The target, an ATP-dependent zinc protease domain-containing protein from Methanomicrobiales: MDADDIREELVFAAQEAALADRFGIPPDALVPLLFSLRYGGDWSYAAEGLTAISAVKKTTVYDDERLIGYSLEETYLFVDPVLLHREGTVYRLEKCGSAPARLLVKRPYRLRLGARRIIRATVHPLERTIRAEDLGAAEMTFTGSTAYGIDHEMEHLAGREIRGEGLRTFRFG

The starting design, a 66-residue minibinder: MEISIRLSEEGVRLFRQLSETDENGVYRFEVEFRNGRKRVVEVRAKSAKEAFKLAGFLIFNFLDLR

Backbone model:
């Protein structure tokens, strides 16, 4: 989803505006983070002089003592992200917008991303809390599904449509 | 710092093993959603440990729709 779609639906509460102020970022930069927490998934936002993306890293935790499992979700917000390095190649089946067809897309297995500000919001399902940390201006390295999601959102920021081969017909022997 | 943001109520909060049952290798797990709704998922596996892992995979890939 791009910035124009987000603007038509976005309503900032006073609490959310205060949060942006506490982190010293423009309120609009919070949009991807808020959408990831509210709706899930990765998001991108672009306006004149400001870009941001969010990416969700999920880790399934198995607690053998309580016999429970849960997903620890770390949602990253990158303000004015810059892709610094891409490494490796994997092929991914990705859904482009609301289209029913999936695309076979090439993504790096590993990437390094810098940003003017990085904020990490961790959803703690057992405690039912969200903890946000300001990681400042930094560079981070990601692998696997988190890297694929980040690369996807960076493609949106570049103004490109997600490119790949549509799944039409496969022949299996 | 702790923050207050409204999360999707339809996401999965956690799942738990209901009982250790080995009848025909079927294990049962209760899935709790963030809105308090609950569902039962049954998984066929060779052991409780395998069932636990498979249940997590299925739940978080197919039921955690947000």
């Amino acid at each position: 989803m791009d910035a124009d779609d987000i603007r038509e639906e976005l309503v900032f509460a006073a609490q959310e505006a205060a949060l942006a102020d506490r982190f010293g970022i423009p309120p609009d930069a919070l949009v991807p983070l808020l959408f990831s927490l509210r709706y899930g998934g990765d998001w991108s936002y672009a306006a004149e002089g400001l870009t941001a993306i969010s990416a969700v890293k999920k880790t399934t935790v198995y607690d053998d003592e309580r016999l429970i499992g849960y997903s620890l979700e770390e949602t990253y917000l990158f303000v004015d992200p810059v892709l610094l390095h891409r490494e490796g190649t994997v092929y991914r089946l990705e859904k482009c917008g609301s289209a029913p067809a999936r695309l076979l897309v090439k993504r790096p297995y590993r990437l390094r991303l810098g940003a003017r500000r990085i904020i990490r919001a961790t959803v703690h399902p057992l405690e039912r809390t969200i903890r946000a940390e300001d990681l400042g201006a930094a560079e981070m390295t990601f692998t696997g599904s988190t890297a694929y999601g980040i690369d996807h959102e960076m493609e949106h920021l570049a103004g490109r449509e997600i490119r790949g081969e549509g799944l039409r017909t496969f022949r299996f022997g | 710092m702790e923050i207050s943001i409204r999360l999707s109520e339809e996401g999965v909060r956690l799942f738990r093993q209901l009982s250790e049952t080995d009848e025909n290798g079927v294990y049962r797990f209760e899935v709790e959603f963030r809105n308090g709704r609950k569902r039962v998922v049954e998984v066929r596996a060779k052991s409780a440990k395998e069932a636990f892992k498979l249940a997590g995979f299925l739940i978080f890939n197919f039921l955690d729709l947000r």

The binder's N-terminal loop lies along a hydrophobic stretch of the target formed by L19, F23, L34, L37 and I130. Its first strand pairs with the backbone of target L67 and G69, and its helix rests on the same sheet, around Y62. Target K58, E73 and R128 offer charged partners.

All structures and binding changes here are computational predictions, not observations. Each variant is made from the parent sequence, the best design so far, and compared with it. Substitutions always refer to the binder.

## Variant 1: F52R

F52R is level with the parent sequence by the score and is not kept. In the binder's helix, F52 lies against target Y62, L67 and I68. Arginine retains only Y62 but adds a salt bridge to target D64, which may offset the lost packing in this background.

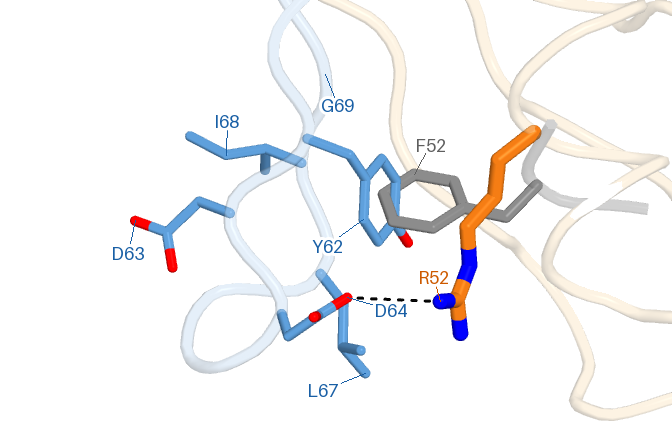
F52R, with the old side chain in gray, the new one in orange, and target residues including Y62, D64, L67 and I68 in blue. Here and below, any dashes link polar atoms that lie close in one sampled model; some don't hold up in repeat predictions, and the text doesn't count them.

## Variant 2: L14F

By the score, L14F is superior, and it enters the parent sequence. Leucine, on the binder's first strand, only grazes target G69, Y70 and L126, whereas phenylalanine settles against L126. The larger ring probably fills space that leucine leaves open. Binder S8 also gains a backbone hydrogen bond to target L37, while binder R66 loses one.

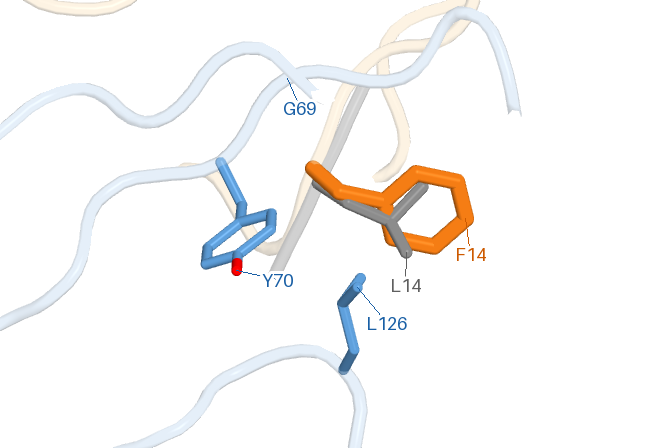
L14F beside target G69, Y70 and L126.

## Variant 3: F52R

With F14 in place, F52R is inferior by the score. Arginine again bridges to target D64 and keeps Y62, giving up D63, L67 and I68. This time the salt bridge from binder R34 to target E73 also goes, though the contacts do not settle why the background matters.

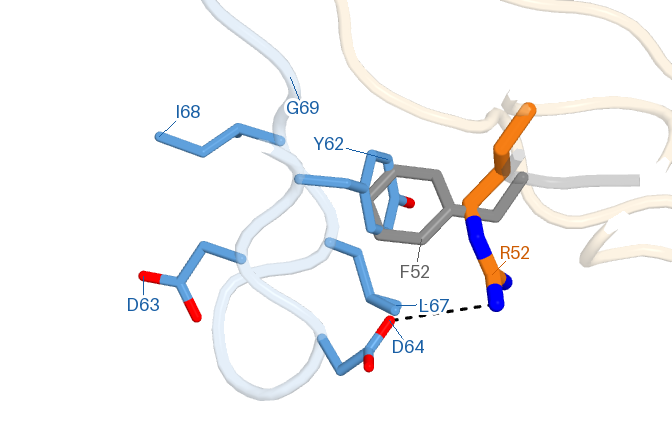
F52R among target Y62, D63, D64, L67 and I68.

## Variant 4: F52I

F52I proves far inferior by the score. Isoleucine reaches only target Y62, and neighboring binder K53 loses both its hydrogen bond and its packing with that tyrosine. A β-branched side chain is often awkward in a helix and may disturb how this one sits.

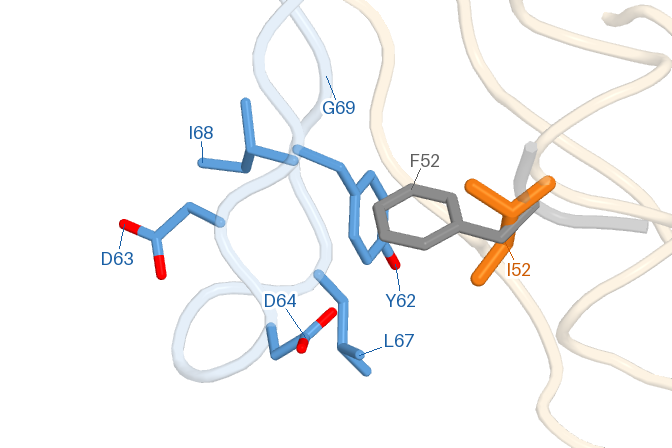
F52I with target Y62, D63, L67 and I68.

## Variant 5: F57W

The score ranks F57W far inferior to the parent sequence. Either ring at this helix position only brushes target Y62, yet binder R13 loses its hydrogen bond to target L126, and binder F60 leaves target G69. The cost may be indirect, with the bulkier indole straining the binder's own packing.

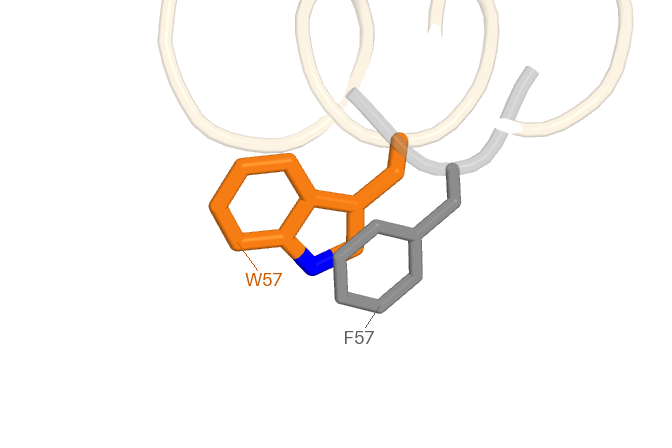
F57W, with no target residue near enough to draw.

## Variant 6: L7F/R34A

Together, L7F/R34A are far inferior by the score. Binder L7 nestles among target L37, V123 and I130, while phenylalanine keeps I130 and shifts toward R128. In another binder loop, alanine forfeits the salt bridge from R34 to target E73, making a backbone hydrogen bond to R128 instead. Either loss could be responsible.

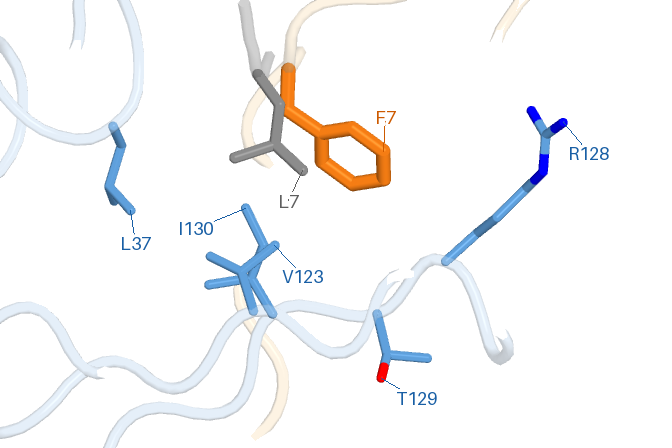
L7F near target L37, V123, R128 and I130.

## Variant 7: Q17L/K53F

Q17L/K53F comes out inferior by the score. Leucine preserves the strand's backbone hydrogen bond with target L67. In the helix, K53 packs against target Y62 and bonds to it through the backbone, whereas F53 hardly meets it. That loss is a plausible cause, but the two substitutions are not separated.

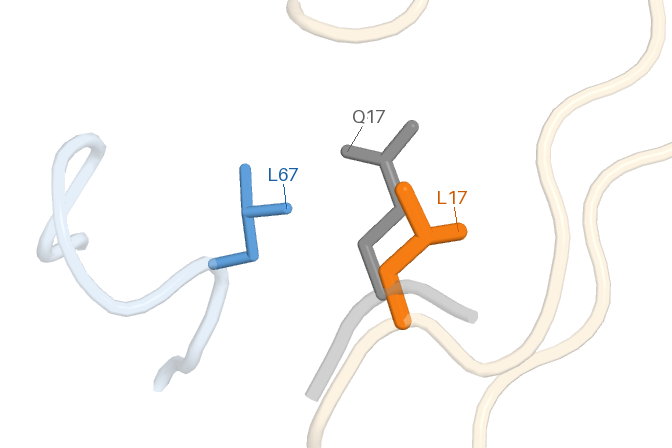
Q17L next to target L67.

## Variant 8: F52W

F52W is inferior to the parent sequence by the score. Tryptophan still covers target Y62, L67 and I68 but loses D63, and the backbone hydrogen bond between binder Q17 and target L67 disappears. The larger ring may crowd the adjacent strand pairing.

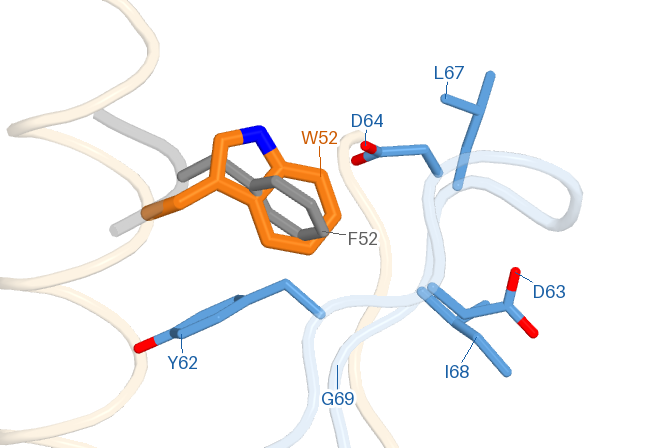
F52W alongside target Y62, D63, L67 and I68.

## Variant 9: E2N

With E2N, the design is inferior by the score. In the N-terminal loop, glutamate leans on target T129, while the shorter asparagine only skims I130 and R131. Binder R13 also loses its hydrogen bonds to the target backbone. E2 has no salt bridge with the target, so reach may matter more than charge.

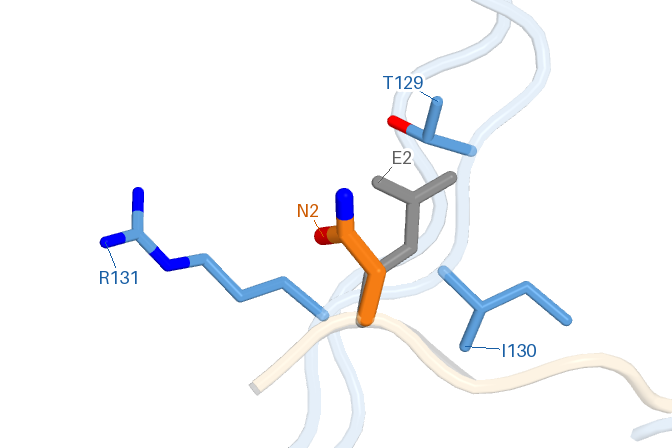
E2N with target T129, I130 and R131.

## Variant 10: K53W

K53W ties with the parent sequence by the score, so lysine stays. Tryptophan keeps both the backbone hydrogen bond and the packing with target Y62, suggesting that this helix position does not need a positive charge.

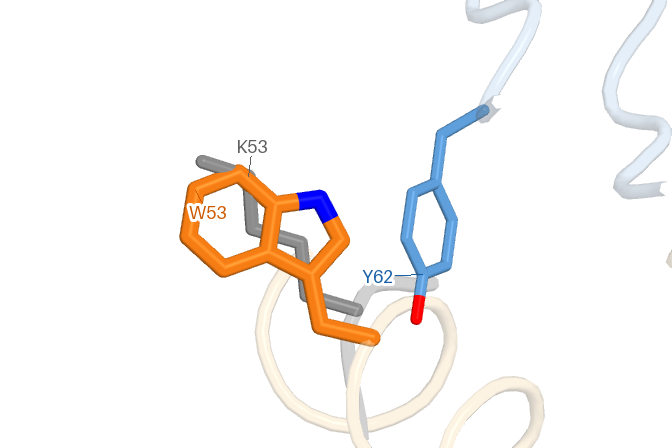
K53W beside target Y62.

## Variant 11: S4N/R13W

S4N/R13W is superior by the score, and both substitutions are carried forward. Loop position 4 has no lasting target contact before or after. On the first strand, R13 hydrogen-bonds to the backbone of target P125 and L126 but holds its positive charge near target R128. Tryptophan gives up those bonds and still packs against P125 and R128, while binder F14 gains target I68. Keeping the packing without the repulsion probably helps, although N4 may contribute.

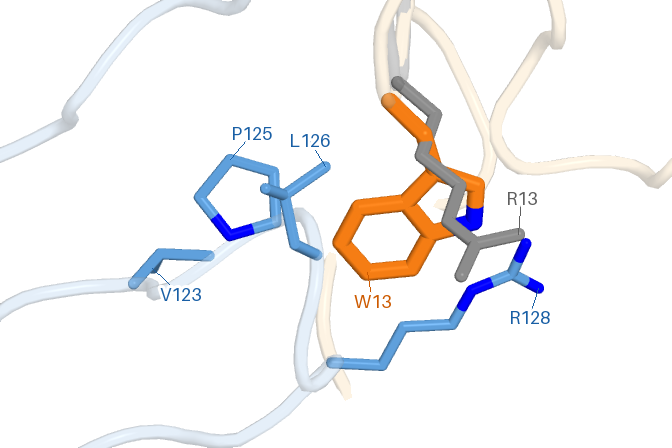
R13W among target V123, P125, L126 and R128.

## Variant 12: S8Y

The score is essentially unchanged by S8Y, which is not kept. Tyrosine preserves this loop's backbone bonds with target L37 and R38, adds packing against Y39, G40 and E73, and hydrogen-bonds to K58 and E73. Binder D64 gains a salt bridge to target K58, but binder R66 loses its own to E73. The gains may largely replace existing interactions, including those with water.

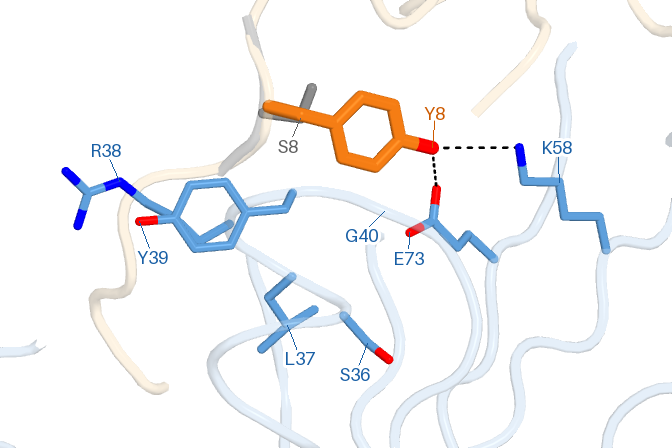
S8Y with target L37, R38, Y39, G40, K58 and E73.

## Variant 13: A48S

A48S is neutral by the score, and alanine remains. Neither residue at this helix position makes steady contact with the target, so the added hydroxyl has no evident partner there.

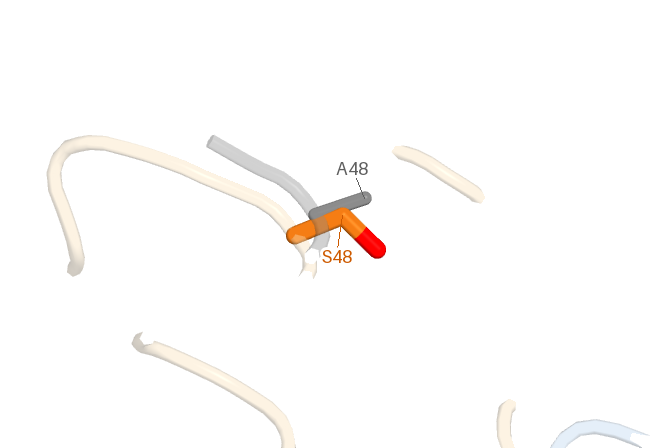
A48S, with no target residue close enough to show.

## Variant 14: Q17I/F60L

By the score, Q17I/F60L is inferior. Isoleucine maintains the strand's backbone bond and packing with target L67. In the helix, L60 keeps target T60, Y70 and S71 but misses G69, and binder F14 loses target I68 and Y70. The ring at position 60 may support this cluster, though an effect of I17 cannot be excluded.

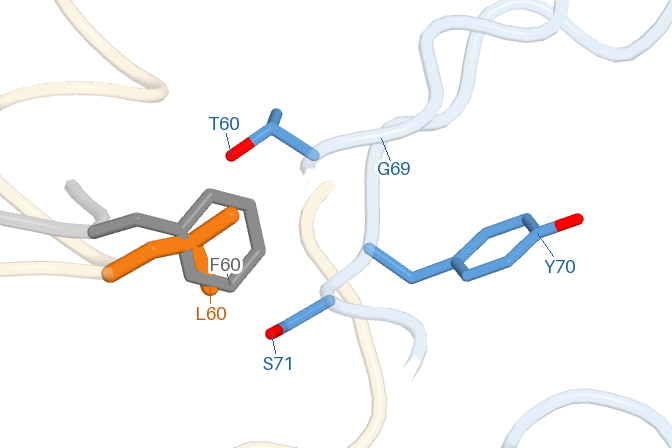
F60L near target T60, G69, Y70 and S71.

## Variant 15: F60Y

F60Y scores on a par with the parent sequence and is not adopted. Tyrosine stays against target Y70 and S71 and hydrogen-bonds to the S71 backbone, but leaves T60 and G69. The polar gain appears to balance the lost packing.

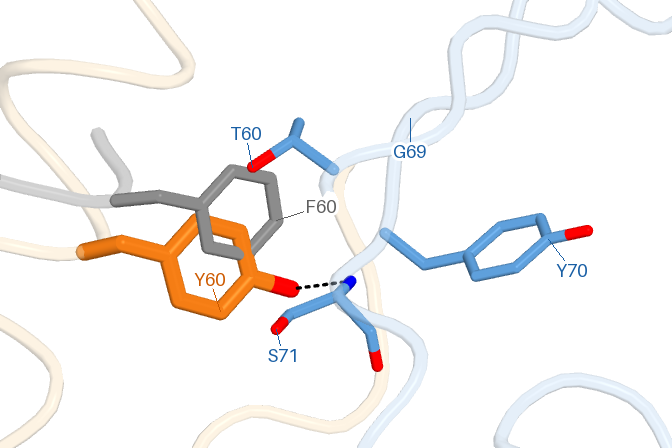
F60Y with target T60, G69, Y70 and S71.

## Variant 16: W13I

W13I is far inferior by the score. Isoleucine touches target P125 but no longer R128, and the salt bridges from binder E32 to target R128 and from binder R34 to target E73 both vanish. Simply removing the original positive charge thus seems insufficient. The broad indole may also hold R128 where E32 can reach it.

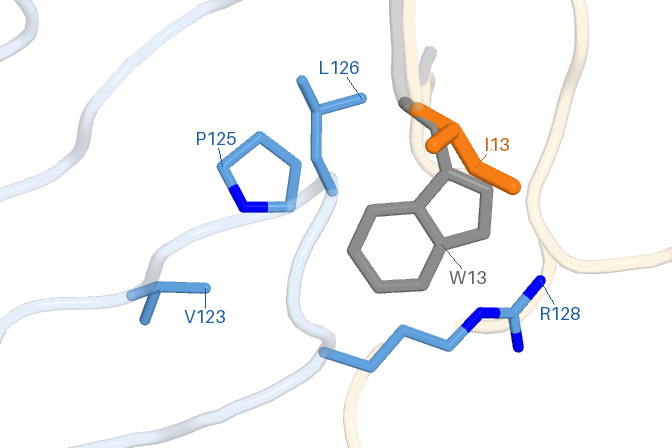
W13I beside target P125, L126 and R128.

## Variant 17: I3V/K53I

I3V/K53I leaves the score about where it was, and the parent sequence stands. Valine reproduces the loop's packing against target L19, I130 and A132, along with the backbone bond to I130. In the helix, I53 retains the bond and packing with target Y62. These preserved contacts probably explain the tolerance.

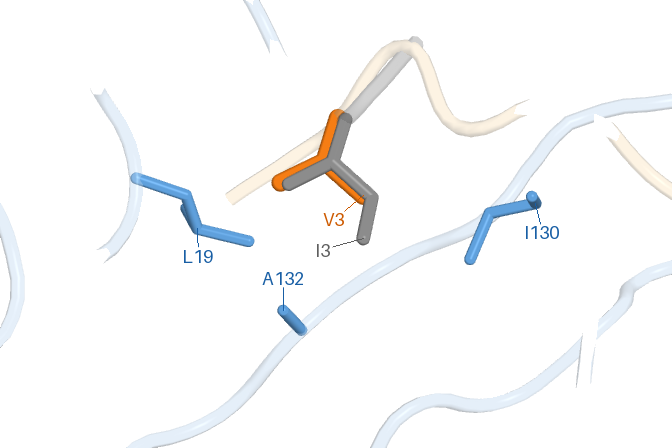
I3V among target L19, I130 and A132.

## Variant 18: F33Y/G56A

F33Y/G56A is comparable by the score and is not carried forward. Position 33, on the second strand, has no steady target contact with either ring. The new methyl at helix position 56 meets target Y62, but binder F15 loses that same tyrosine, so one contact may merely replace another.

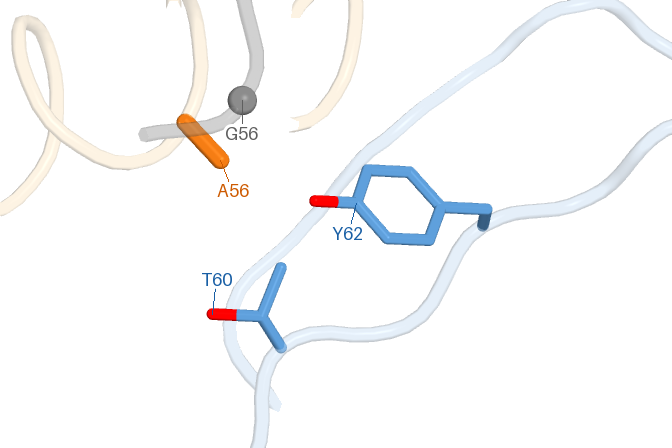
G56A near target T60 and Y62.

## Variant 19: F52L

F52L roughly matches the parent sequence by the score, so phenylalanine stays. Leucine keeps target Y62 and relinquishes D63, L67 and I68. Isoleucine does the same in an earlier background and fares far worse, so these contacts cannot explain the difference. Leucine's better fit to a helix might.

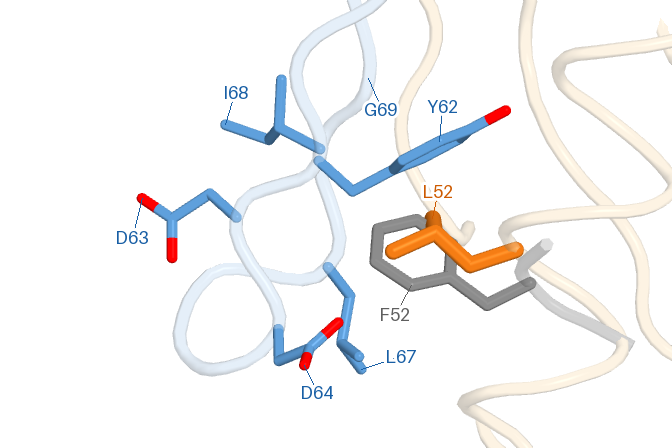
F52L with target Y62, D63, L67 and I68.

## What the target wants

The best design carries S4N/R13W/L14F and is far superior to the start by the score, with a confidently predicted interface.

Its sequence: MEINIRLSEEGVWFFRQLSETDENGVYRFEVEFRNGRKRVVEVRAKSAKEAFKLAGFLIFNFLDLR

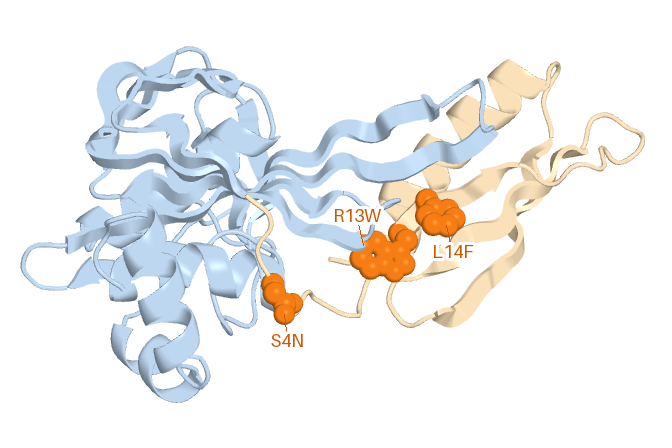
The whole final complex, with the target in pale blue, the binder in pale orange, and side chains that differ from the start as orange spheres.

The predictions favor aromatic residues on the binder's first strand: tryptophan at 13 against target P125 and R128, and phenylalanine at 14 against target I68, Y70 and L126. Binder F15 and Q17 pair that strand with the target backbone. The N-terminal loop supplies hydrophobic side chains at 1, 3, 5 and 7, with glutamate preferred to asparagine at 2. Binder E32 and R34 complement target R128 and E73.

In the binder's helix, the predictions favor phenylalanine or leucine at 52 and phenylalanine or tyrosine at 60. Position 53 accepts varied side chains where its contacts with target Y62 survive.

For predicted binding, the binder substitutions to avoid are isoleucine at 13 or 52, tryptophan at 52 or 57, and arginine at 52 once F14 is present. L7F/R34A, Q17L/K53F and Q17I/F60L are disfavored as pairs. Added contacts that come at the expense of existing ones, as with S8Y and F60Y, need not bring any predicted gain.